A tryptophan, the only one at this site, sits in a helix of the target, an S23 ribosomal protein from the Parcubacteria group. The starting nanobody rests an isoleucine against it and reaches the surrounding helices and loops mainly through CDR2 and CDR3.

Target: MAYFHQDLTQAKWNALPKDKQILNVASELLRARNSLAHGYDDNFHNSMDRALELIDLSLNDRQQWLGGSLKELLRFREYLAGFYQARKPADDFSKLIENFLLFHPQSSLVRL

Starting nanobody: QVQLQESGGGLVQAGGSLRLSCAASGRTSSINTVGWFRKAPGKEREFVAAILWEIGSTYYADSVKGRFAFSRDNAKNTVYLQMNSLKPEDTAVYYCVAETAVSSNDEDPKVYKYWGQGTQVTVSS

Predicted starting complex, target first:
Amino acid sequence: MAYFHQDLTQAKWNALPKDKQILNVASELLRARNSLAHGYDDNFHNSMDRALELIDLSLNDRQQWLGGSLKELLRFREYLAGFYQARKPADDFSKLIENFLLFHPQSSLVRL
Amino acid sequence: QVQLQESGGGLVQAGGSLRLSCAASGRTSSINTVGWFRKAPGKEREFVAAILWEIGSTYYADSVKGRFAFSRDNAKNTVYLQMNSLKPEDTAVYYCVAETAVSSNDEDPKVYKYWGQGTQVTVSS
Repeated sequence: MAYFHQDLTQAKWNALPKDKQILNVASELLRARNSLAHGYDDNFHNSMDRALELIDLSLNDRQQWLGGSLKELLRFREYLAGFYQARKPADDFSKLIENFLLFHPQSSLVRL
Repeated sequence: QVQLQESGGGLVQAGGSLRLSCAASGRTSSINTVGWFRKAPGKEREFVAAILWEIGSTYYADSVKGRFAFSRDNAKNTVYLQMNSLKPEDTAVYYCVAETAVSSNDEDPKVYKYWGQGTQVTVSS
């Protein structure tokens, strides 16, 4: 059972196609970005906790995240942690979201 | 195309509870986010709650956290807003809303393409 996404199990997450997993992670990252008007505060960290939980569910989806895409998602997770720890400039967060969306084949489903 | 139909509004005394329902029909597989907004006389539309359609994760305005619970019944394409510990300031027309795109500001009413007709909630003191 996921902690921040109550009733979300690994099995339910794995049943989503990879592109849907990406869109749900993007939703949490966009909420985190909207919170940045107040800096690295509790609202930002809550949205980041939610995003990291979904990314970890995807990292455990061994059927859909394989080889190069798995390695890239792991690298993304490490980069994201830098913002969580406030080690990176807040202005770079939009670039982070744009880089994440490169996993998705249809960017028109996301409005930045 | 998505159609939304609200129900469950009414009159209740302060401290009471109501459950709003919203039935979605049409291209429901295309929905990304469903939400509730409310409009009180003389006020702008206010974000109440949102749910990620596919995974059931919920988000709340600070003014309703701990009192309202948003949920989805996947089998019926229906979402529910359980409203507890109601206050006179919760009095408003409540609108069910849906959007098919992921948006940078899903608390902004302008990002939602599909709107229900609204259901009146009145909380007496």

Every structure and change in binding here is computed, and none is measured. Numbering runs sequentially along each chain rather than by an antibody scheme. Each mutant is made from the current lead, the best nanobody so far, and compared with it.

## Shortening an acid

Problem: Nanobody E54, in CDR2, lies against target L16 and forms a salt bridge with target K20. What does E54D do?

Solution: The mutant is predicted to bind better and becomes the current lead. D54 keeps those contacts and adds a hydrogen bond to target N24, while nanobody N32 gains one to target S27. The shorter acid seems well placed to serve both lysine and asparagine.

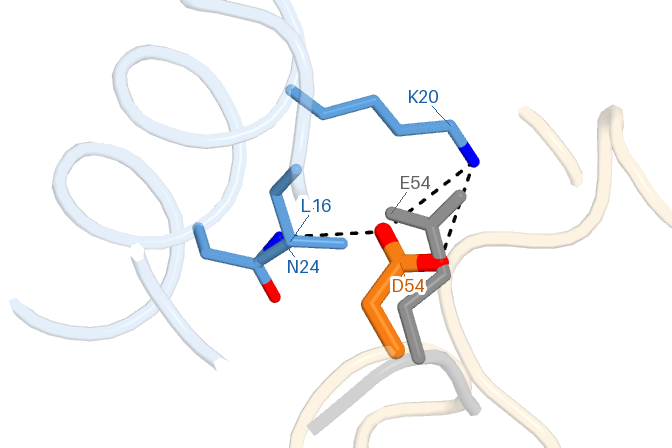
E54D beside target L16, K20 and N24, with the old side chain gray, the new one orange and target residues blue. Here and below, any dashes link polar atoms that lie close in one sampled model; the text goes by what most predictions agree on, which may be fewer bonds.

## Acids in CDR3

Problem: Nanobody A101 rests on target R111, and nanobody S103 grazes target L30 and R111. How do A101E and S103D fare together?

Solution: The pair is predicted to be tolerated, and the lead stays. Both acids form salt bridges with target R111, perhaps repaying only the cost of shedding water.

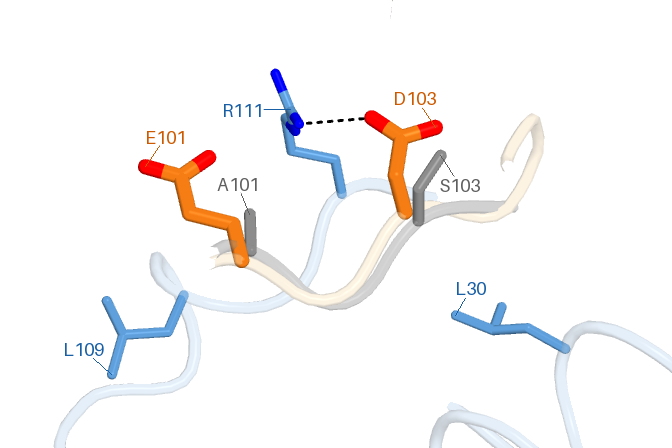
A101E and S103D with target L30, L109 and R111.

## Removing a hydroxyl

Problem: Nanobody S104, in CDR3, touches target L112 and pairs backbones with target R111. What follows from S104A?

Solution: Predicted binding is about the same, so the lead stands. Alanine keeps those contacts and adds a backbone hydrogen bond to target N34, suggesting that the hydroxyl contributes little.

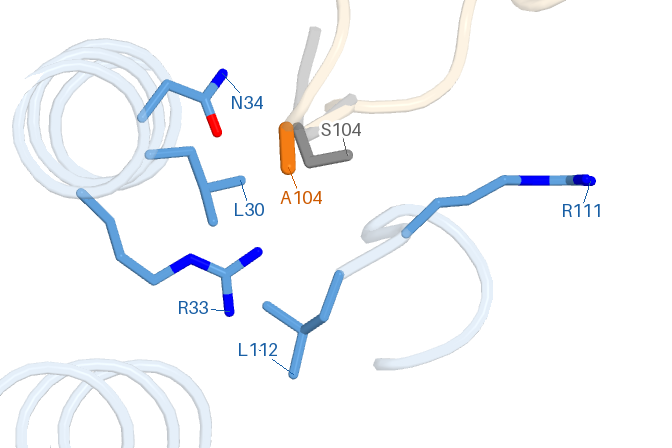
S104A with target L30, R33, N34, R111 and L112.

## Leucine at 54

Problem: Nanobody D54 engages target L16, K20 and N24. What is the effect of D54L?

Solution: It is predicted to be very damaging and is dropped. No reliable binding arrangement emerges. Leucine might suit target L16, but it offers neither a salt bridge nor a side-chain hydrogen bond, which probably matters more.

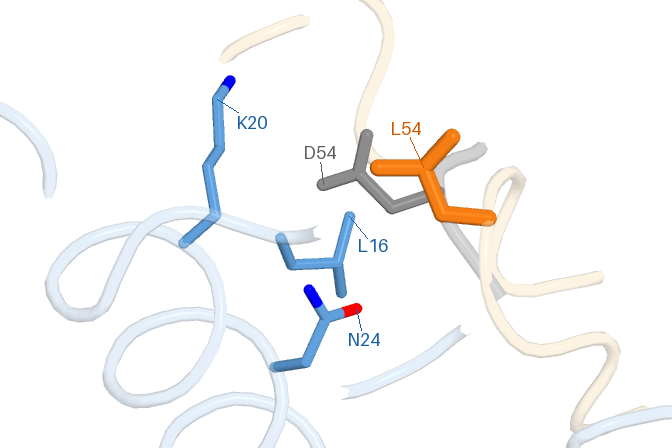
D54L with target L16, K20 and N24.

## Serine and tryptophan in CDR3

Problem: Nanobody E99 forms a salt bridge with target R111, which nanobody A101 also touches. What about E99S with A101W?

Solution: This mutant is predicted to bind worse and is set aside. W101 lies against target L109 and R111, while S99 makes no lasting contact. Lost charge, added bulk or both could be responsible.

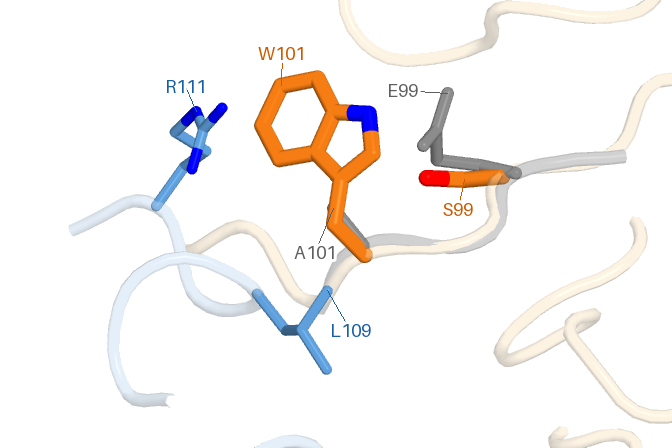
E99S and A101W with target L109 and R111.

## Positions 50 and 102

Problem: Nanobody A50, in CDR2, brushes target R31. Nanobody V102, in CDR3, nestles among target L23, A26, S27, L30 and V110 and pairs backbones with target L109 and R111. How does A50W with V102E fare?

Solution: The pair is predicted to bind far worse, cannot be placed with confidence and is discarded. Burying an acid among hydrophobic residues is a plausible cause, though the tryptophan could also crowd the interface.

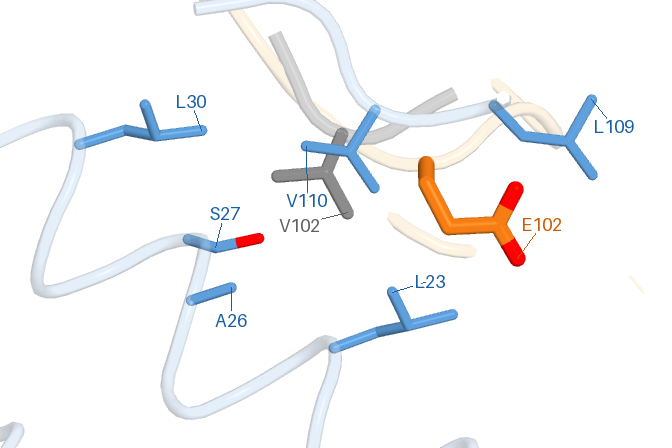
V102E with target L23, A26, S27, L30, L109 and V110.

## A ring in CDR1

Problem: Nanobody N32 hydrogen-bonds to target S27. What does N32Y change?

Solution: The mutation is predicted to be very damaging, so N32 stays. Tyrosine lies against target L23, N24 and S27 and bonds to the L23 backbone. However, nanobody D54 loses target N24, and nanobody L52 and A101 lose contacts too. The ring appears to displace its neighbours.

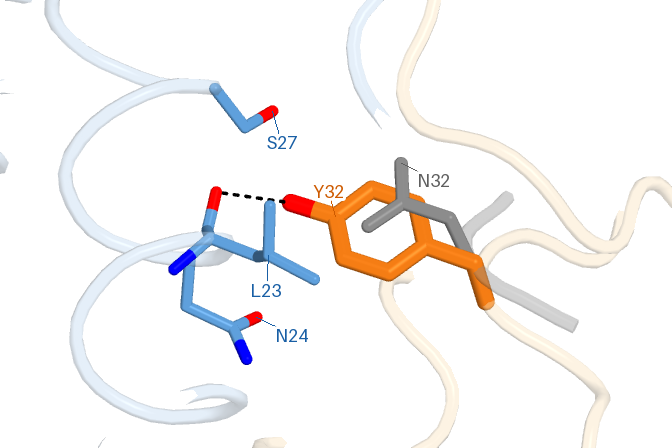
N32Y with target L23, N24 and S27.

## Tryptophan at 104

Problem: Nanobody S104 meets target R111 through its backbone and touches target L112. What happens with S104W?

Solution: The mutant is predicted to bind better and takes over as the current lead. W104 keeps those contacts and spreads across target L30, R33, S94 and I97, although nanobody V102 leaves target A26. The ring probably covers a partly hydrophobic patch beyond the reach of serine or alanine.

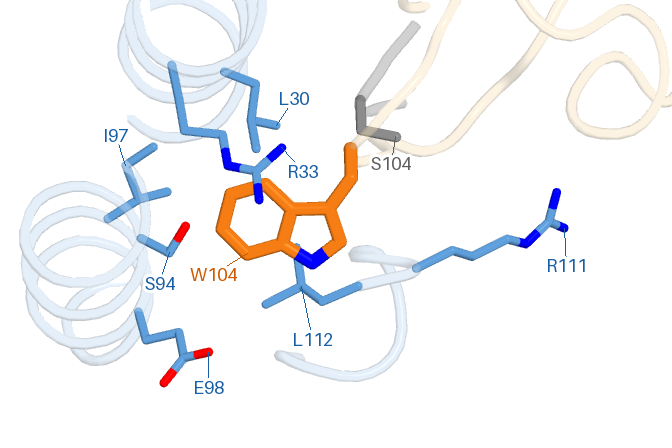
S104W with target L30, R33, S94, I97, E98, R111 and L112.

## Positions 57 and 111

Problem: Nanobody S57, in CDR2, hydrogen-bonds to target E28, and the backbone of nanobody V111, in CDR3, bonds to target R111. What do S57N and V111G do together?

Solution: They are predicted to be tolerated but are not kept. N57 bonds to target H5 and E28, while G111 only skims target V110 and L112. The nanobody shifts, and its E99 trades the salt bridge to target R111 for contact with target V110. Gains and losses seem to cancel.

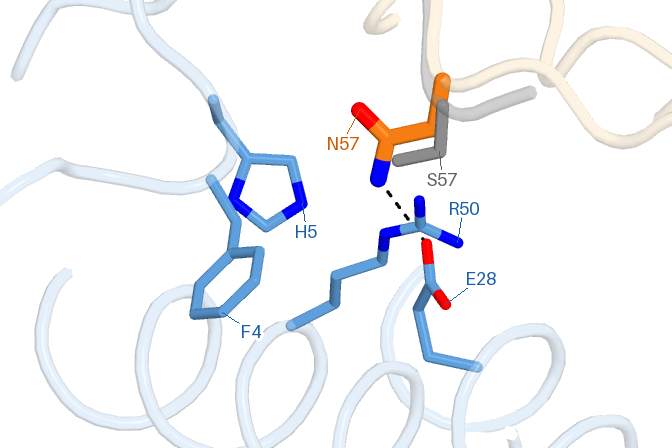
S57N with target F4, H5, E28 and R50.

## An amide at 54

Problem: Nanobody D54 touches target L16 and bonds to target K20 and N24. How does the similarly shaped D54N compare?

Solution: It is predicted to bind far worse, and D54 remains. The nanobody shifts, and N54 retains only target L16. With size nearly unchanged, the missing negative charge is the likely cause.

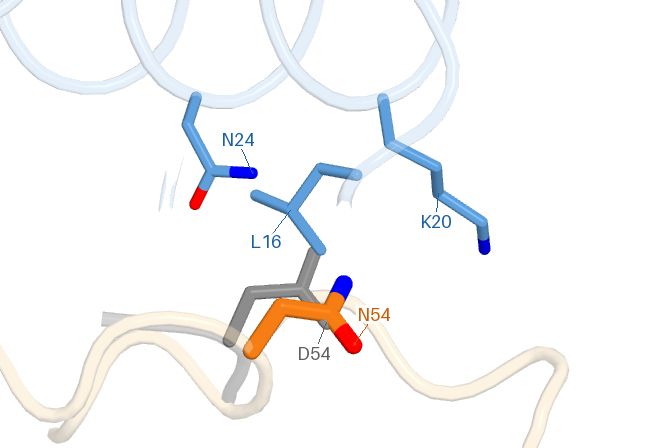
D54N with target L16, K20 and N24.

## Valine at 103

Problem: Nanobody S103 rests against target R111. What comes of S103V?

Solution: The change is predicted to be damaging and is left behind. The nanobody binds in a different arrangement, with V103 just brushing target L16. A branched, nonpolar side chain may disturb the loop, but the contacts do not establish why.

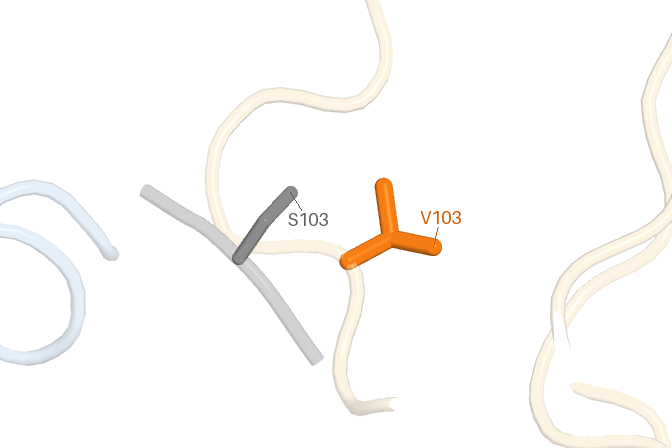
S103V, with the old binder laid onto the new pose and no target residue near enough to draw.

## Lysine at 101

Problem: Nanobody A101 now touches target L109. What does A101K do?

Solution: Predicted binding hardly changes, and the lead holds. K101 rests on target V110, while nanobody V102 loses its contact with that residue and its backbone pairing with target L109. This looks like an even exchange along the target's tail.

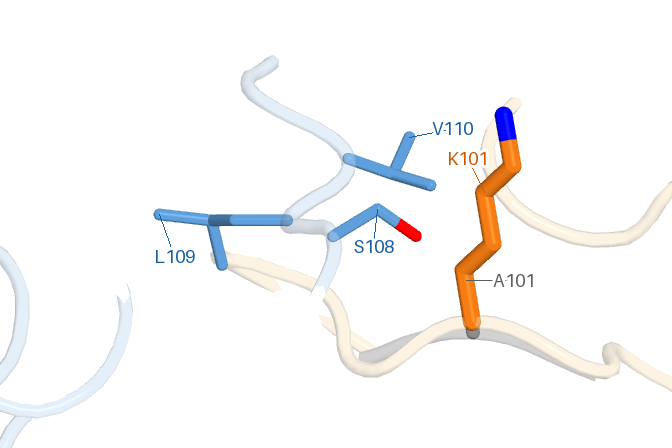
A101K with target S108, L109 and V110.

## Glutamine and tyrosine in CDR2

Problem: Nanobody L52 lies against target S27 and E28, and nanobody D54 engages target L16, K20 and N24. What about L52Q with D54Y?

Solution: The combination is predicted to be very damaging and is dropped. No dependable complex is modelled. Losing the acid could suffice, given the other neutral replacements at 54, so the effect of L52Q is unknown.

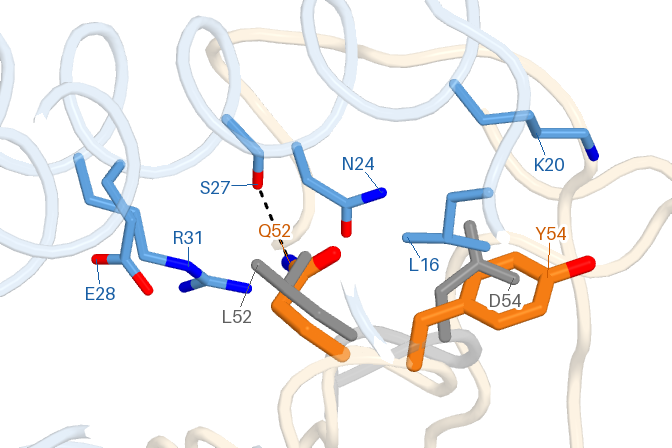
L52Q and D54Y with target L16, K20, N24, S27, E28 and R31.

## Neighbours at 58 and 59

Problem: In CDR2, nanobody T58 bonds through its backbone to target R50, while nanobody Y59 hydrogen-bonds to target E28 and leans on target R31. How do T58I and Y59T fare?

Solution: This mutant is predicted to bind much worse and is not kept. The nanobody sits differently, with I58 making no stable contact and T59 bonding to target K20. Either mutation might unseat this part of CDR2.

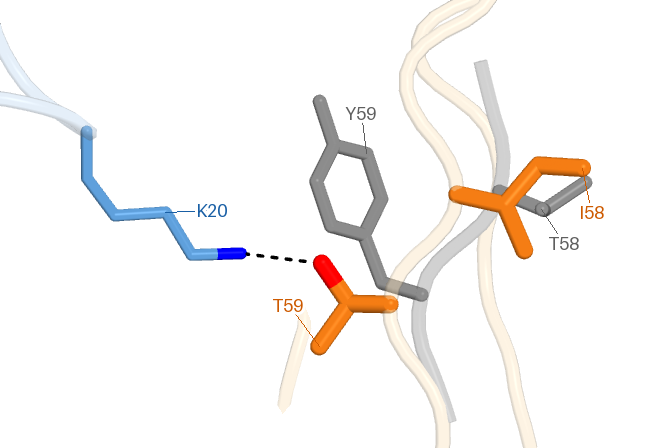
T58I and Y59T with target K20, the old binder laid onto the new pose.

## Asparagine at 29

Problem: Nanobody S29, in CDR1, makes a backbone hydrogen bond to target K20. What does S29N do?

Solution: It is predicted to be tolerated, leaving the lead unchanged. The bond persists, presumably because it does not involve the nanobody's side chain.

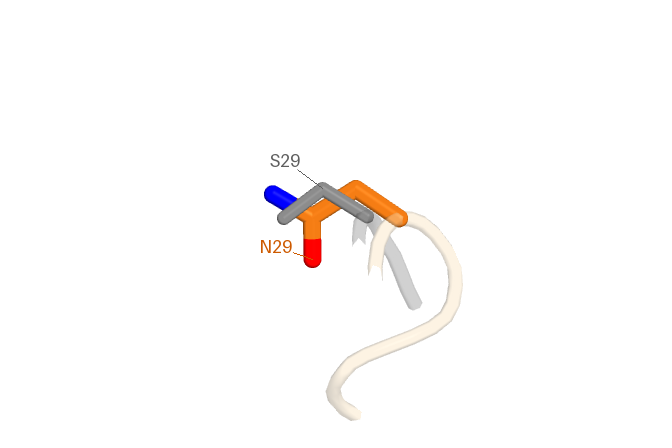
S29N, with no target residue near enough to draw.

## Lysine at 29

Problem: With the backbone of nanobody S29 bonded to target K20, what is the effect of S29K?

Solution: The mutant is predicted to bind about as well, and S29 stays. The backbone bond survives, although nanobody K65 loses a hydrogen bond to target N43. The new charge probably points away from the target.

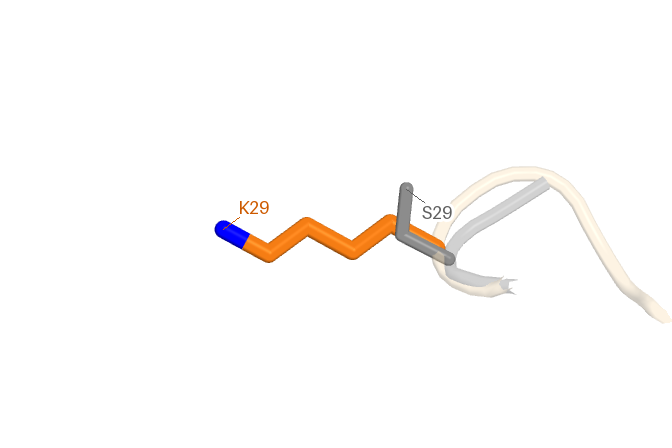
S29K, with no target residue close enough to show.

## Lysines in CDR2 and CDR3

Problem: Nanobody Y59 contacts target E28 and R31, and nanobody A101 touches target L109. What happens when Y59K joins A101K?

Solution: The pair is predicted to be advantageous, and both mutations enter the current lead. The nanobody shifts: its K101 lies along target S108, L109 and V110, its S57 gains hydrogen bonds to target R31, and its E99 gives up target R111 for V110. K59 rests on target R31 despite their like charges, so its own contacts do not explain the gain. Since A101K alone makes little difference, Y59K probably matters, perhaps only in combination.

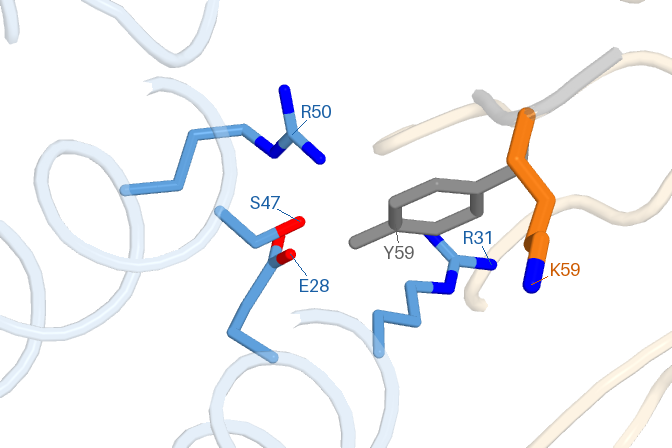
Y59K with target E28, R31, S47 and R50.

## Positions 57 and 105

Problem: Nanobody S57 now hydrogen-bonds to target E28, R31 and R50, while nanobody N105, in CDR3, grazes target N34. What do S57R and N105Y do?

Solution: Together they are predicted to bind far worse and are discarded. No trustworthy placement is found. An arginine could crowd and repel the target's arginines, though the tyrosine may contribute.

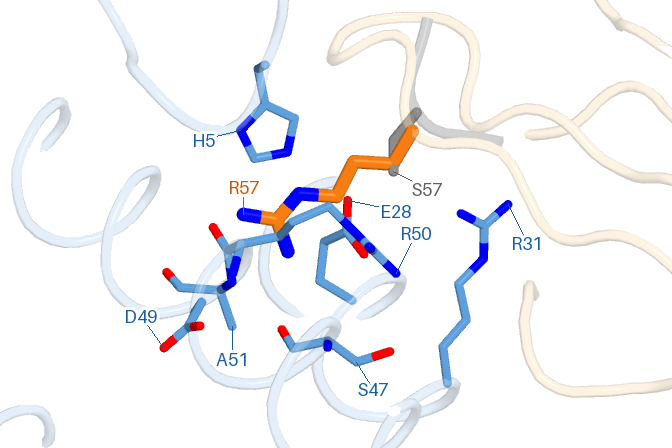
S57R with target H5, E28, R31 and R50, the mutant laid onto the earlier design's pose.

## Tyrosine at 54

Problem: Nanobody D54 still contacts target L16, K20 and N24. What does D54Y do by itself?

Solution: It is predicted to be very damaging, and the lead is retained. The complex cannot be modelled with confidence. As with leucine and asparagine, the lost charge is the likely cause, possibly compounded by bulk.

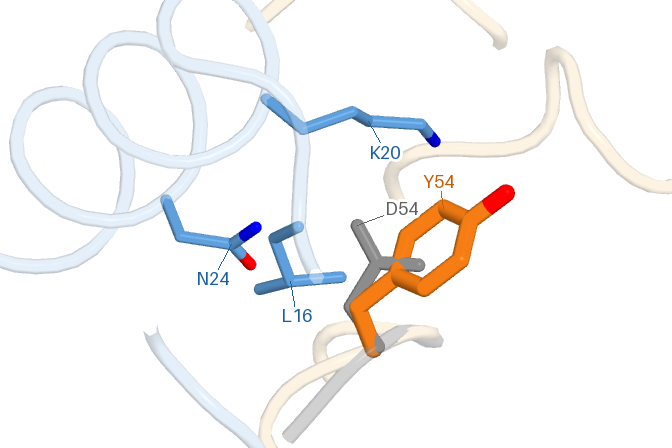
D54Y with target L16, K20 and N24, the mutant laid onto the earlier design's pose.

## What the target wants

The best design carries E54D, Y59K, A101K and S104W. It is predicted to bind far better than the starting nanobody, with a confidently modelled interface.

Final nanobody: QVQLQESGGGLVQAGGSLRLSCAASGRTSSINTVGWFRKAPGKEREFVAAILWDIGSTKYADSVKGRFAFSRDNAKNTVYLQMNSLKPEDTAVYYCVAETKVSWNDEDPKVYKYWGQGTQVTVSS

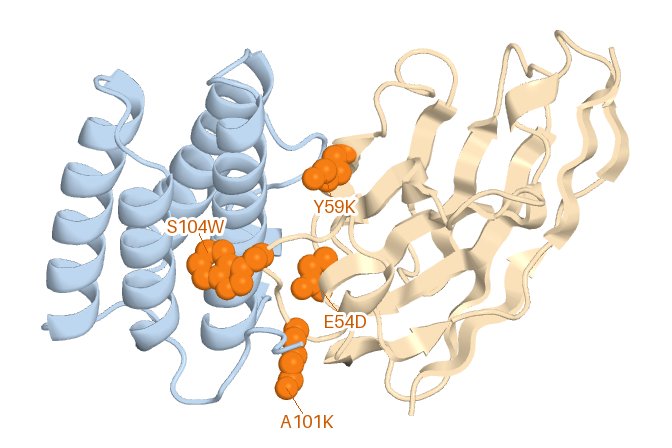
The whole final complex, with the target pale blue, the nanobody pale orange and side chains that differ from the start as orange spheres.

The predictions favor a short acid at nanobody position 54, facing target K20 and N24, and a large aromatic at 104, covering target L30, R33 and I97. They also favor lysines at 59 and 101 together, for less certain reasons.

In the modelled interface, hydrophobic side chains sit at nanobody 55, against target L8, W13 and L54, and at 102, among target L23, L30 and L101. Small polar side chains at nanobody 32 and 57 bond to the target's S27 and to its E28, R31 and R50, respectively, while nanobody D106 pairs with target R31. None of these positions except 32 is tested alone. Nanobody position 29 works through its backbone and accepts different side chains.

The predictions argue against a neutral residue at nanobody 54, tyrosine at 32 and valine at 103. An acid at 102 and arginine at 57 are suspect, though each appears only alongside another mutation. Extra salt bridges to target R111 bring no predicted gain.